The target is a transcriptional repressor from Synergistota.

Target sequence: MSALDRLFTERGVRPTPLRREVLALLYEADRPLTWKEAFARLSPSGVNKVSLYRTFSLLEEKGLVHKVLGADGAWHYCAHPLERPGCPGNHAHFLCLQCGRMTCLVEQAIPTVDLPEGYAVEGKQLLAYGRCPSCSETQG

Starting nanobody, numbered sequentially along the chain: DVQLQASGGGSVQAGGSLRLSCVASQNLTRFYFMGWYRQVPGSQRERVALIPGDLEFIAGSVEGRFTISRDNAKNSIYLQMNNLKPEDSAVYYCRAQRGGDYWGQGTQVTVSS

In silico complex, binder last:
């Protein structure tokens, strides 16, 4: 059993070609991808929209993928290969409002949030937004 | 500064085997992932295999024939290619990523029928 198939089994996910390909795409990406971007990269192989939506939903539900709501109103998806005990995606992100690209700030951990008793944290995110270096260079 | 050097290519007959090596100038644990890609002239590079952390992803077209592995002590990843077919002929490139893309110079694999 491969390490990937063992990871899927540990999370209660049956391995399929599409599920492997989606996770590989997200590991390969140099930044979080919107659903639209991921679909564009996978559509030449014949994947349909419903199957892709279901796959993203399953992988996110099982903690193999996380999503970040950008200030642009879009969900961005990523899987980070470096191990982090606990919450997936526990690092800050930057969204460029000019070009729309999101960057993982993998060395910027999200601070611990002290909550009143009885609250159960299911997720947290820290998003910075503005202009990336490339877009700032064109601003003059 | 990251440098990647790929080697191990060559000419083989169909059904043969080759083992590609890629040596990085830095410890492999500094990269989010490494992998192998291949390119036939006039086509875009295609993913052959990735190895982020301890995970192994193999493209469907070579599943069962190719395996990817890592040796952190030698700062190297490997692509073992078995049961080679003429359609596997390409220039093979290794890639590493940590905030930016780093590519090796490539090594030619030629499989004759």

All structures and binding changes described here are computational predictions, not laboratory measurements.

Step 1 concerns E56R, which is predicted to hurt binding severely relative to the starting design, the initial baseline. Binder E56, in CDR2, only grazes target L4, yet the variant cannot be placed reliably on the target. That marginal contact does not explain the cost of reversing the charge, and the edit is discarded.

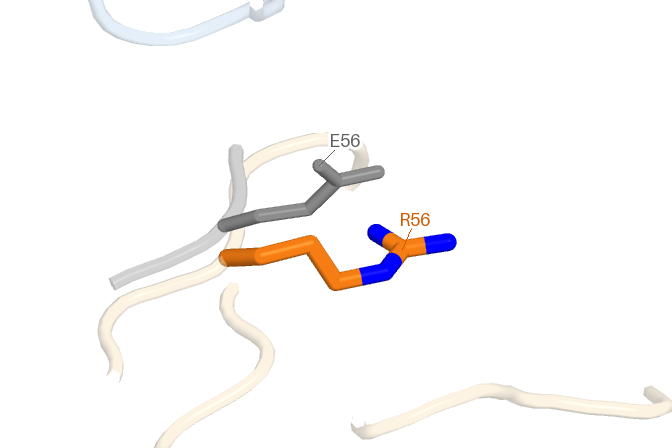
The E56R site, with the old side chain in gray and the new in orange; target residues, blue in close-ups, are too distant to appear here. Only one of the repeated predictions is pictured each time, with dashes for its possible hydrogen bonds; the description keeps to bonds found in a majority of the models.

For step 2, Y32L+E56F, predicted binding is sharply down. In the baseline, binder Y32 in CDR1 rests against target V106, while binder E56 lies at the margin of the interface. The variant has no dependable binding mode, and the loss cannot be assigned to either edit.

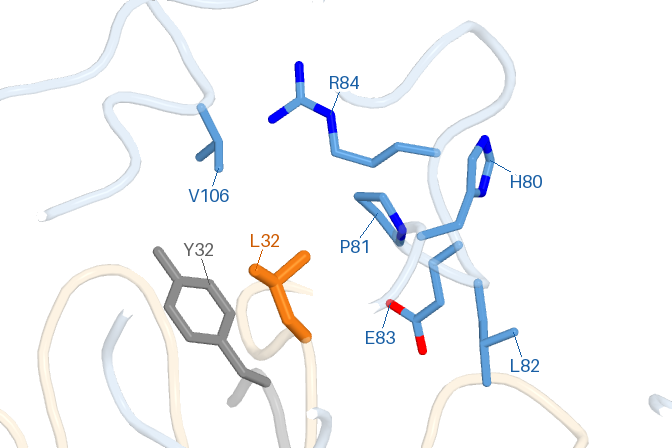
Y32L beside target residues H80 to R84 and V106.

The F33K+F57I variant of step 3 shows neither gain nor loss in predicted binding and is not retained. In CDR1, K33 trades the ring's packing against target Y27 and E28 for a hydrogen bond to the Y27 backbone. In CDR2, I57 still meets target L4, A24 and Y27 but no longer reaches L23. Binder L50 also loses target A24, and binder E63 approaches the like-charged target D5. Opposing effects may cancel.

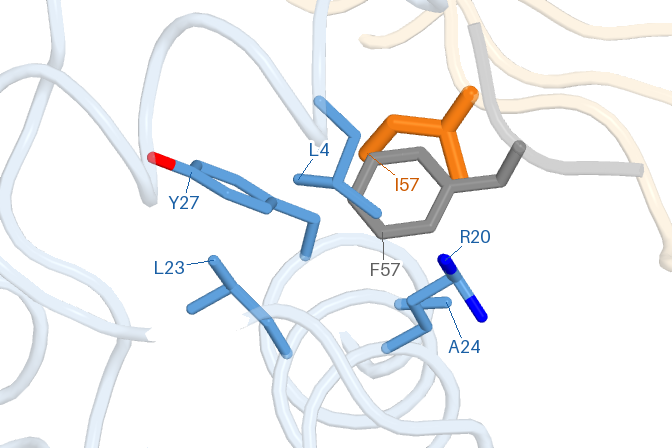
F57I with target L4, R20, L23, A24 and Y27.

Step 4 introduces Y32H+F57N, which is expected to hurt binding. Binder Y32 normally contacts target V106, and binder F57 covers target L4, L23, A24 and Y27. A small polar amide plausibly suits that nonpolar patch poorly, but the variant's placement is uncertain and Y32H may contribute.

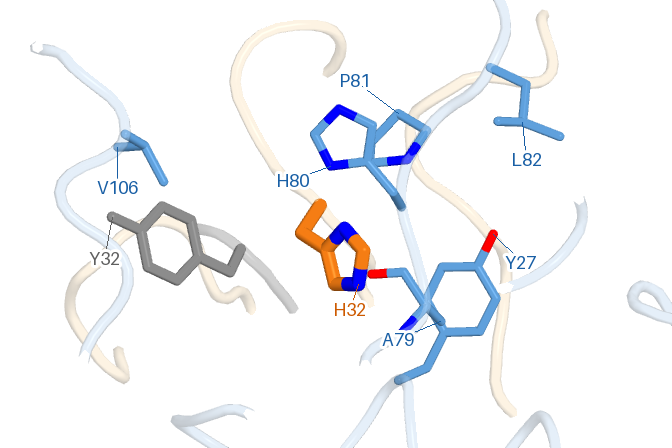
Y32H with target Y27, A79 to L82 and V106.

For step 5, Y32F+F33L, computed binding is essentially flat, and the baseline stands. Binder residue 32 gives up target V106 for a glancing contact with target E83, while binder L33 only brushes target Y27 and E28. The original packing at these CDR1 positions therefore appears dispensable.

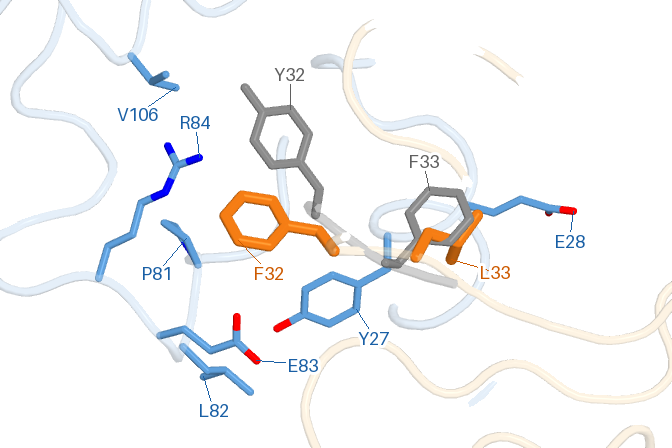
Y32F+F33L with target Y27, E28, P81 to R84 and V106.

The L55V variant of step 6 is dropped, as it is predicted to bind worse. Binder L55, in CDR2, sits against A3, L4 and L7 on a target helix. No reliable complex emerges with valine, which remains hydrophobic but may be too short to fill the site.

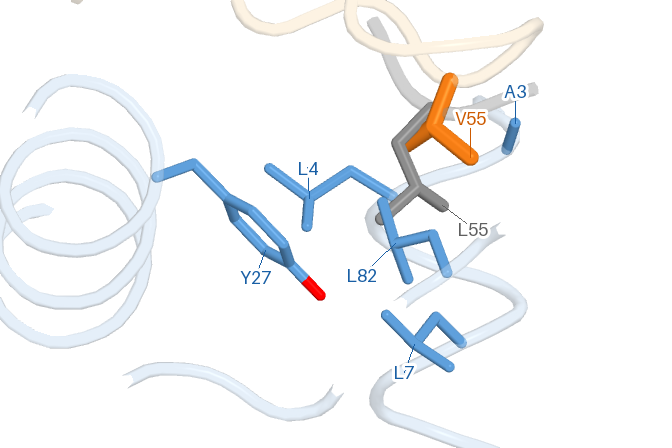
L55V near target A3, L4, L7, Y27 and L82.

Step 7 tests F31Y+D54T, which greatly impairs modelled binding and leaves the binder's position unresolved. In the baseline, binder F31 has no persistent target partner, and binder D54 lies near the similarly charged target E83. Removing that acid might be expected to relieve repulsion, so the contacts do not account for the result.

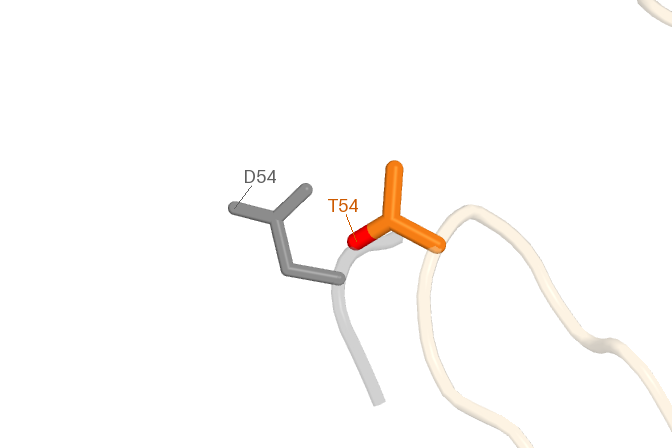
The D54T site, with no target residue near enough to show.

For step 8, L55G, predicted binding is far lower, with no credible docked arrangement. Glycine removes the side chain that meets target A3, L4 and L7, and may loosen CDR2. Together with the milder loss for valine, this suggests that the site needs nonpolar bulk.

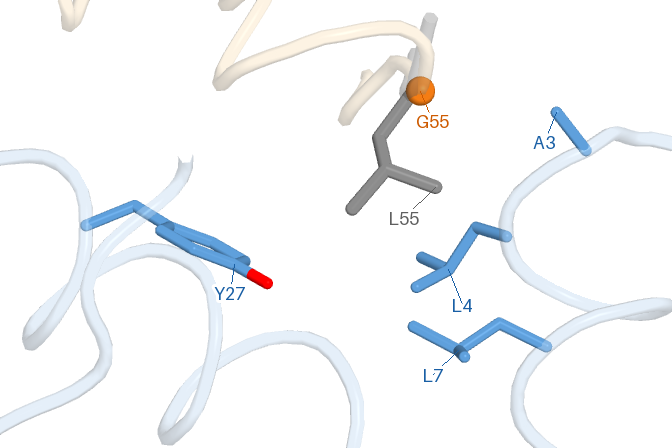
L55G overlaid on the baseline pose, with target A3, L4, L7 and Y27.

The F57V+R95V variant of step 9 is rejected, with much weaker predicted binding and no settled orientation. Valine at binder position 57 offers less surface to the hydrophobic patch around target L23, and valine at CDR3 position 95 cannot form the arginine's salt bridge to target E28. Either loss, or both, could be responsible.

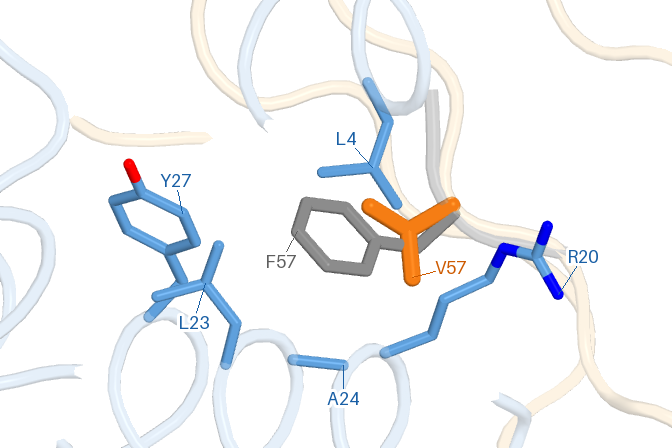
F57V overlaid on the baseline pose, with target L4, R20, L23, A24 and Y27.

Step 10 concerns F33Y+F57Y, which is predicted to hurt binding badly. Both binder rings contact target Y27 in the baseline, and each gains only a hydroxyl. Burying that group among the nonpolar neighbours of binder residue 57 may be costly, although there is no trustworthy complex to inspect and neither edit is isolated.

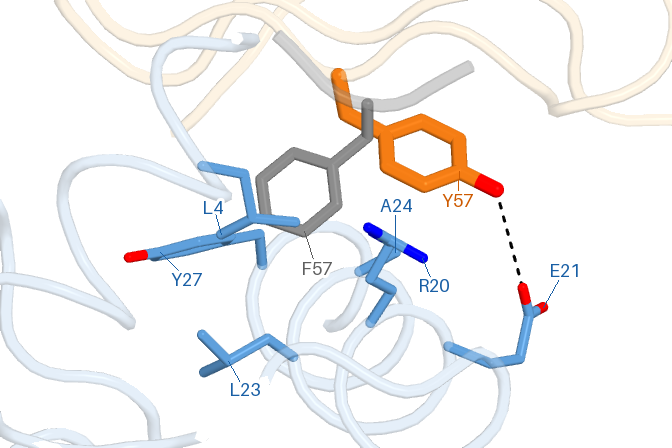
F57Y with target L4, R20, E21, L23, A24 and Y27.

For step 11, F57P, expected binding is steeply down, and the variant finds no well-defined position. Proline lacks the ring surface that spans target L4, L23, A24 and Y27. It also constrains the backbone, which may distort CDR2.

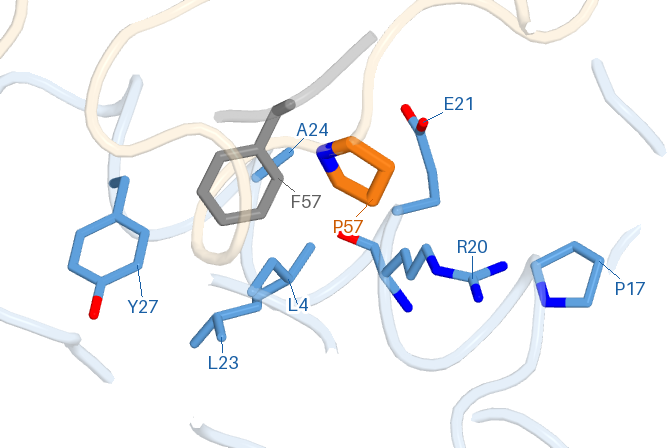
F57P superposed on the baseline pose, with target residues including L4, L23, A24 and Y27.

The F33K variant of step 12 is predicted to bind better and becomes the baseline. Instead of packing against target Y27 and E28, binder residue 33 now hydrogen-bonds to the backbone of target Y27 and A29. Carbonyls exposed near a helix end would suit lysine's positive amine. Binder Q97 gains a hydrogen bond to the target E28 backbone while losing target D30, and binder L50 leaves target A24. By comparison, F57I probably offset this benefit in step 3.

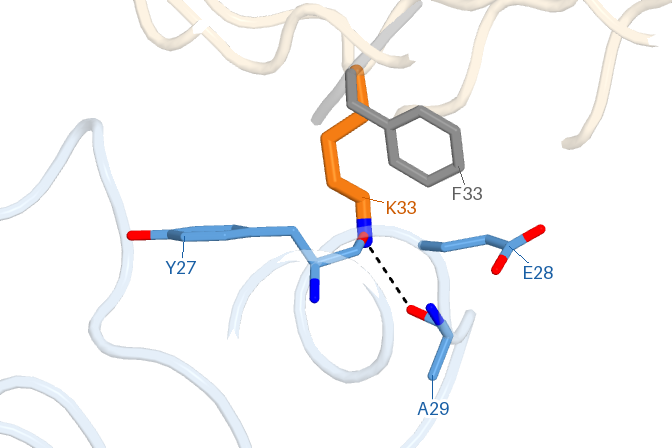
F33K beside target Y27, E28 and A29.

Step 13 adds L50A+L55Q, which strongly weakens computed binding and gives no convincing complex. In the baseline, binder L50 lies against target Y27 and E28, and binder L55 against target A3, L4, L7 and Y27. One edit shortens a packing side chain and the other brings a polar amide to a hydrophobic site; their shares are unknown.

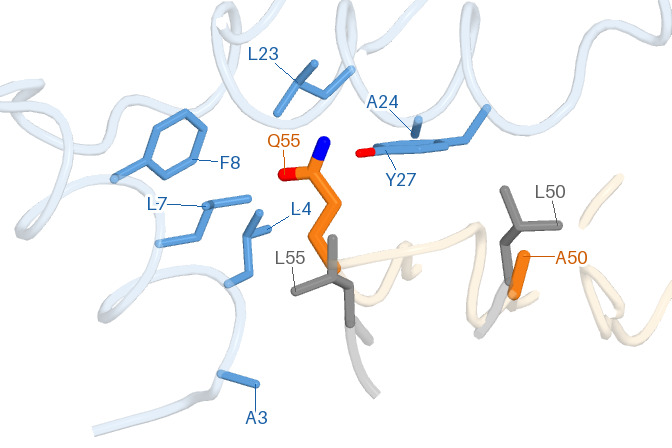
L50A+L55Q overlaid on the baseline pose, with target residues including A3, L4, L7, A24 and Y27.

For step 14, I58Y+Q97F, predicted binding is up, and both edits join the baseline. In CDR3, F97 replaces the hydrogen bond to the target E28 backbone with packing against target E28 and D30. Target D30 also gains a salt bridge to binder K33 and a hydrogen bond to the binder G99 backbone. Binder K33 loses its bond to target A29, and binder P52 its contact with target L82. Binder residue 58 has no lasting target contact before or after, making Q97F the likelier contributor, though it is not tested alone.

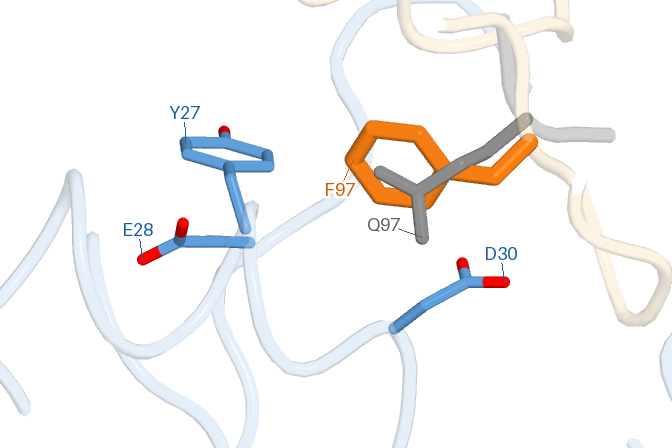
Q97F beside target Y27, E28 and D30.

The L55P+R98P variant of step 15 is dropped, being predicted to bind far worse. Baseline L55 engages target A3, L4, L7, Y27 and L82, whereas binder R98 only skims target D30, V106 and E107. The variant cannot be positioned with confidence; lost leucine packing and proline strain in either loop are possible causes.

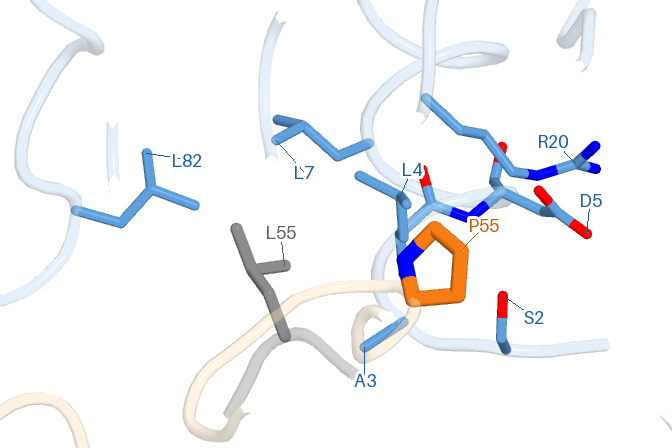
L55P superposed on the baseline pose, with target residues including A3, L4, L7 and L82.

Step 16 examines R30H+F57R, which is expected to harm binding greatly and yields no reliable arrangement. Binder R30 contacts target E83 in the baseline, and binder F57 contacts target L4, R20, L23, A24 and Y27. The new arginine would put charge on a mostly nonpolar surface beside the positive target R20, although R30H may also matter.

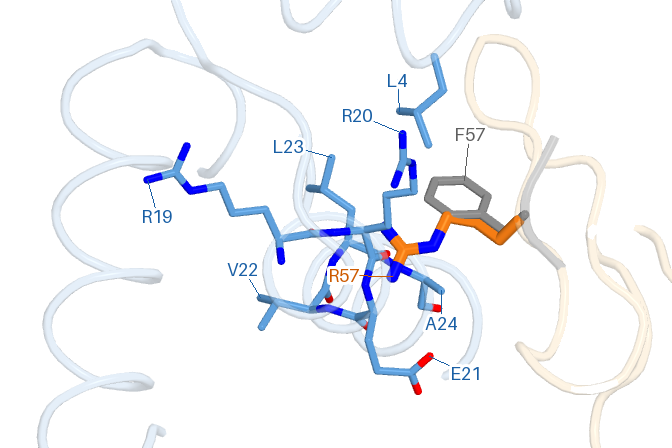
F57R overlaid on the baseline pose, with target L4 and R19 to A24.

For step 17, P52A+G100N, modelled binding is up, and the pair is carried forward. In CDR2, A52 keeps the contact with target Y27 and adds target L82, while binder residue 100 still has no steady partner. Binder F31 now meets target L82, and binder R98 packs against target E83 and forms a salt bridge with it. Binder L50 and L55 lose target Y27 and L82, respectively. The loops may settle more favorably around target L82 and E83, but neither edit can be credited alone.

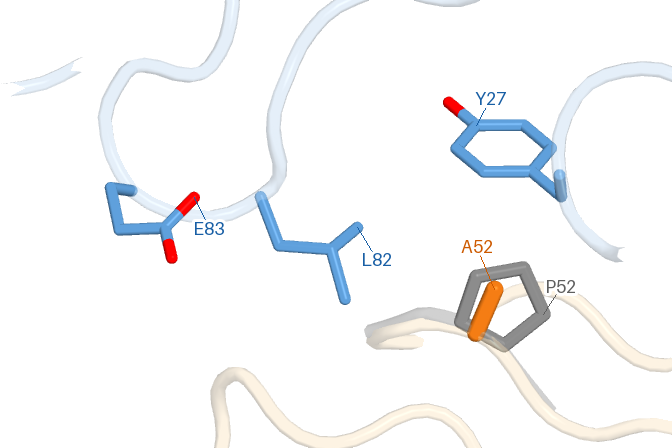
P52A with target Y27, L82 and E83.

The L50I variant of step 18 is set aside, with weaker predicted binding. Isoleucine contacts target E28 as leucine does, and binder K33 gains a hydrogen bond to the target Y27 backbone. However, binder F31 loses target L82 and E83, and binder A52 loses target Y27. Branching closer to the backbone may shift the neighbouring loops.

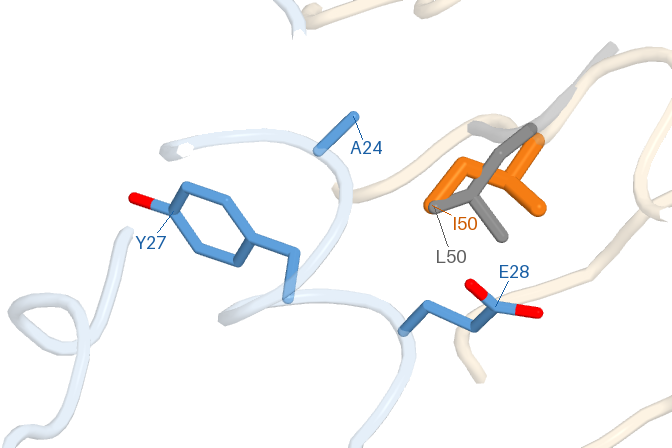
L50I with target A24, Y27 and E28.

The best design is that of step 17, carrying F33K+P52A+I58Y+Q97F+G100N. It has a confidently modelled interface and is predicted to bind far better than the starting nanobody.

Final sequence: DVQLQASGGGSVQAGGSLRLSCVASQNLTRFYKMGWYRQVPGSQRERVALIAGDLEFYAGSVEGRFTISRDNAKNSIYLQMNNLKPEDSAVYYCRAFRGNDYWGQGTQVTVSS

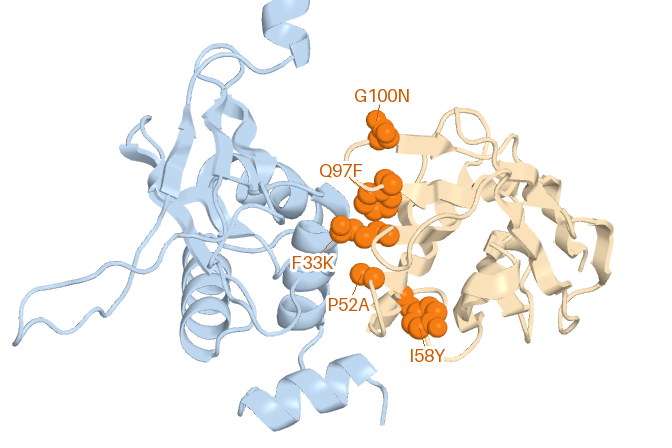
The final complex, with the target in pale blue, the binder in pale orange and side chains changed from the start as orange spheres.

The predictions favor a hydrophobic CDR2 anchor, with binder L55 against target A3, L4, L7 and Y27, and binder F57 against target L4, L23, A24 and Y27. Around it, the target's acids are met by positive or hydrogen-bonding groups. Framework R47 pairs with target E21 and E28, and framework Y37 bonds to target E28, though neither is varied here. Binder K33, the one improvement isolated by a single edit, ultimately pairs with target D30, and binder R98 with target E83. The favored design also has an aromatic F97 over target E28 and D30, a G99 backbone bond to target D30, and a small A52 that joins binder F31 against target L82.

The predictions argue against shortening binder L55, placing proline at 57, arginine at 56 or isoleucine at 50. Polar residues at 55 or 57, proline at 55 and smaller aliphatic residues at 57 also appear unfavorable, although that evidence comes from combined edits.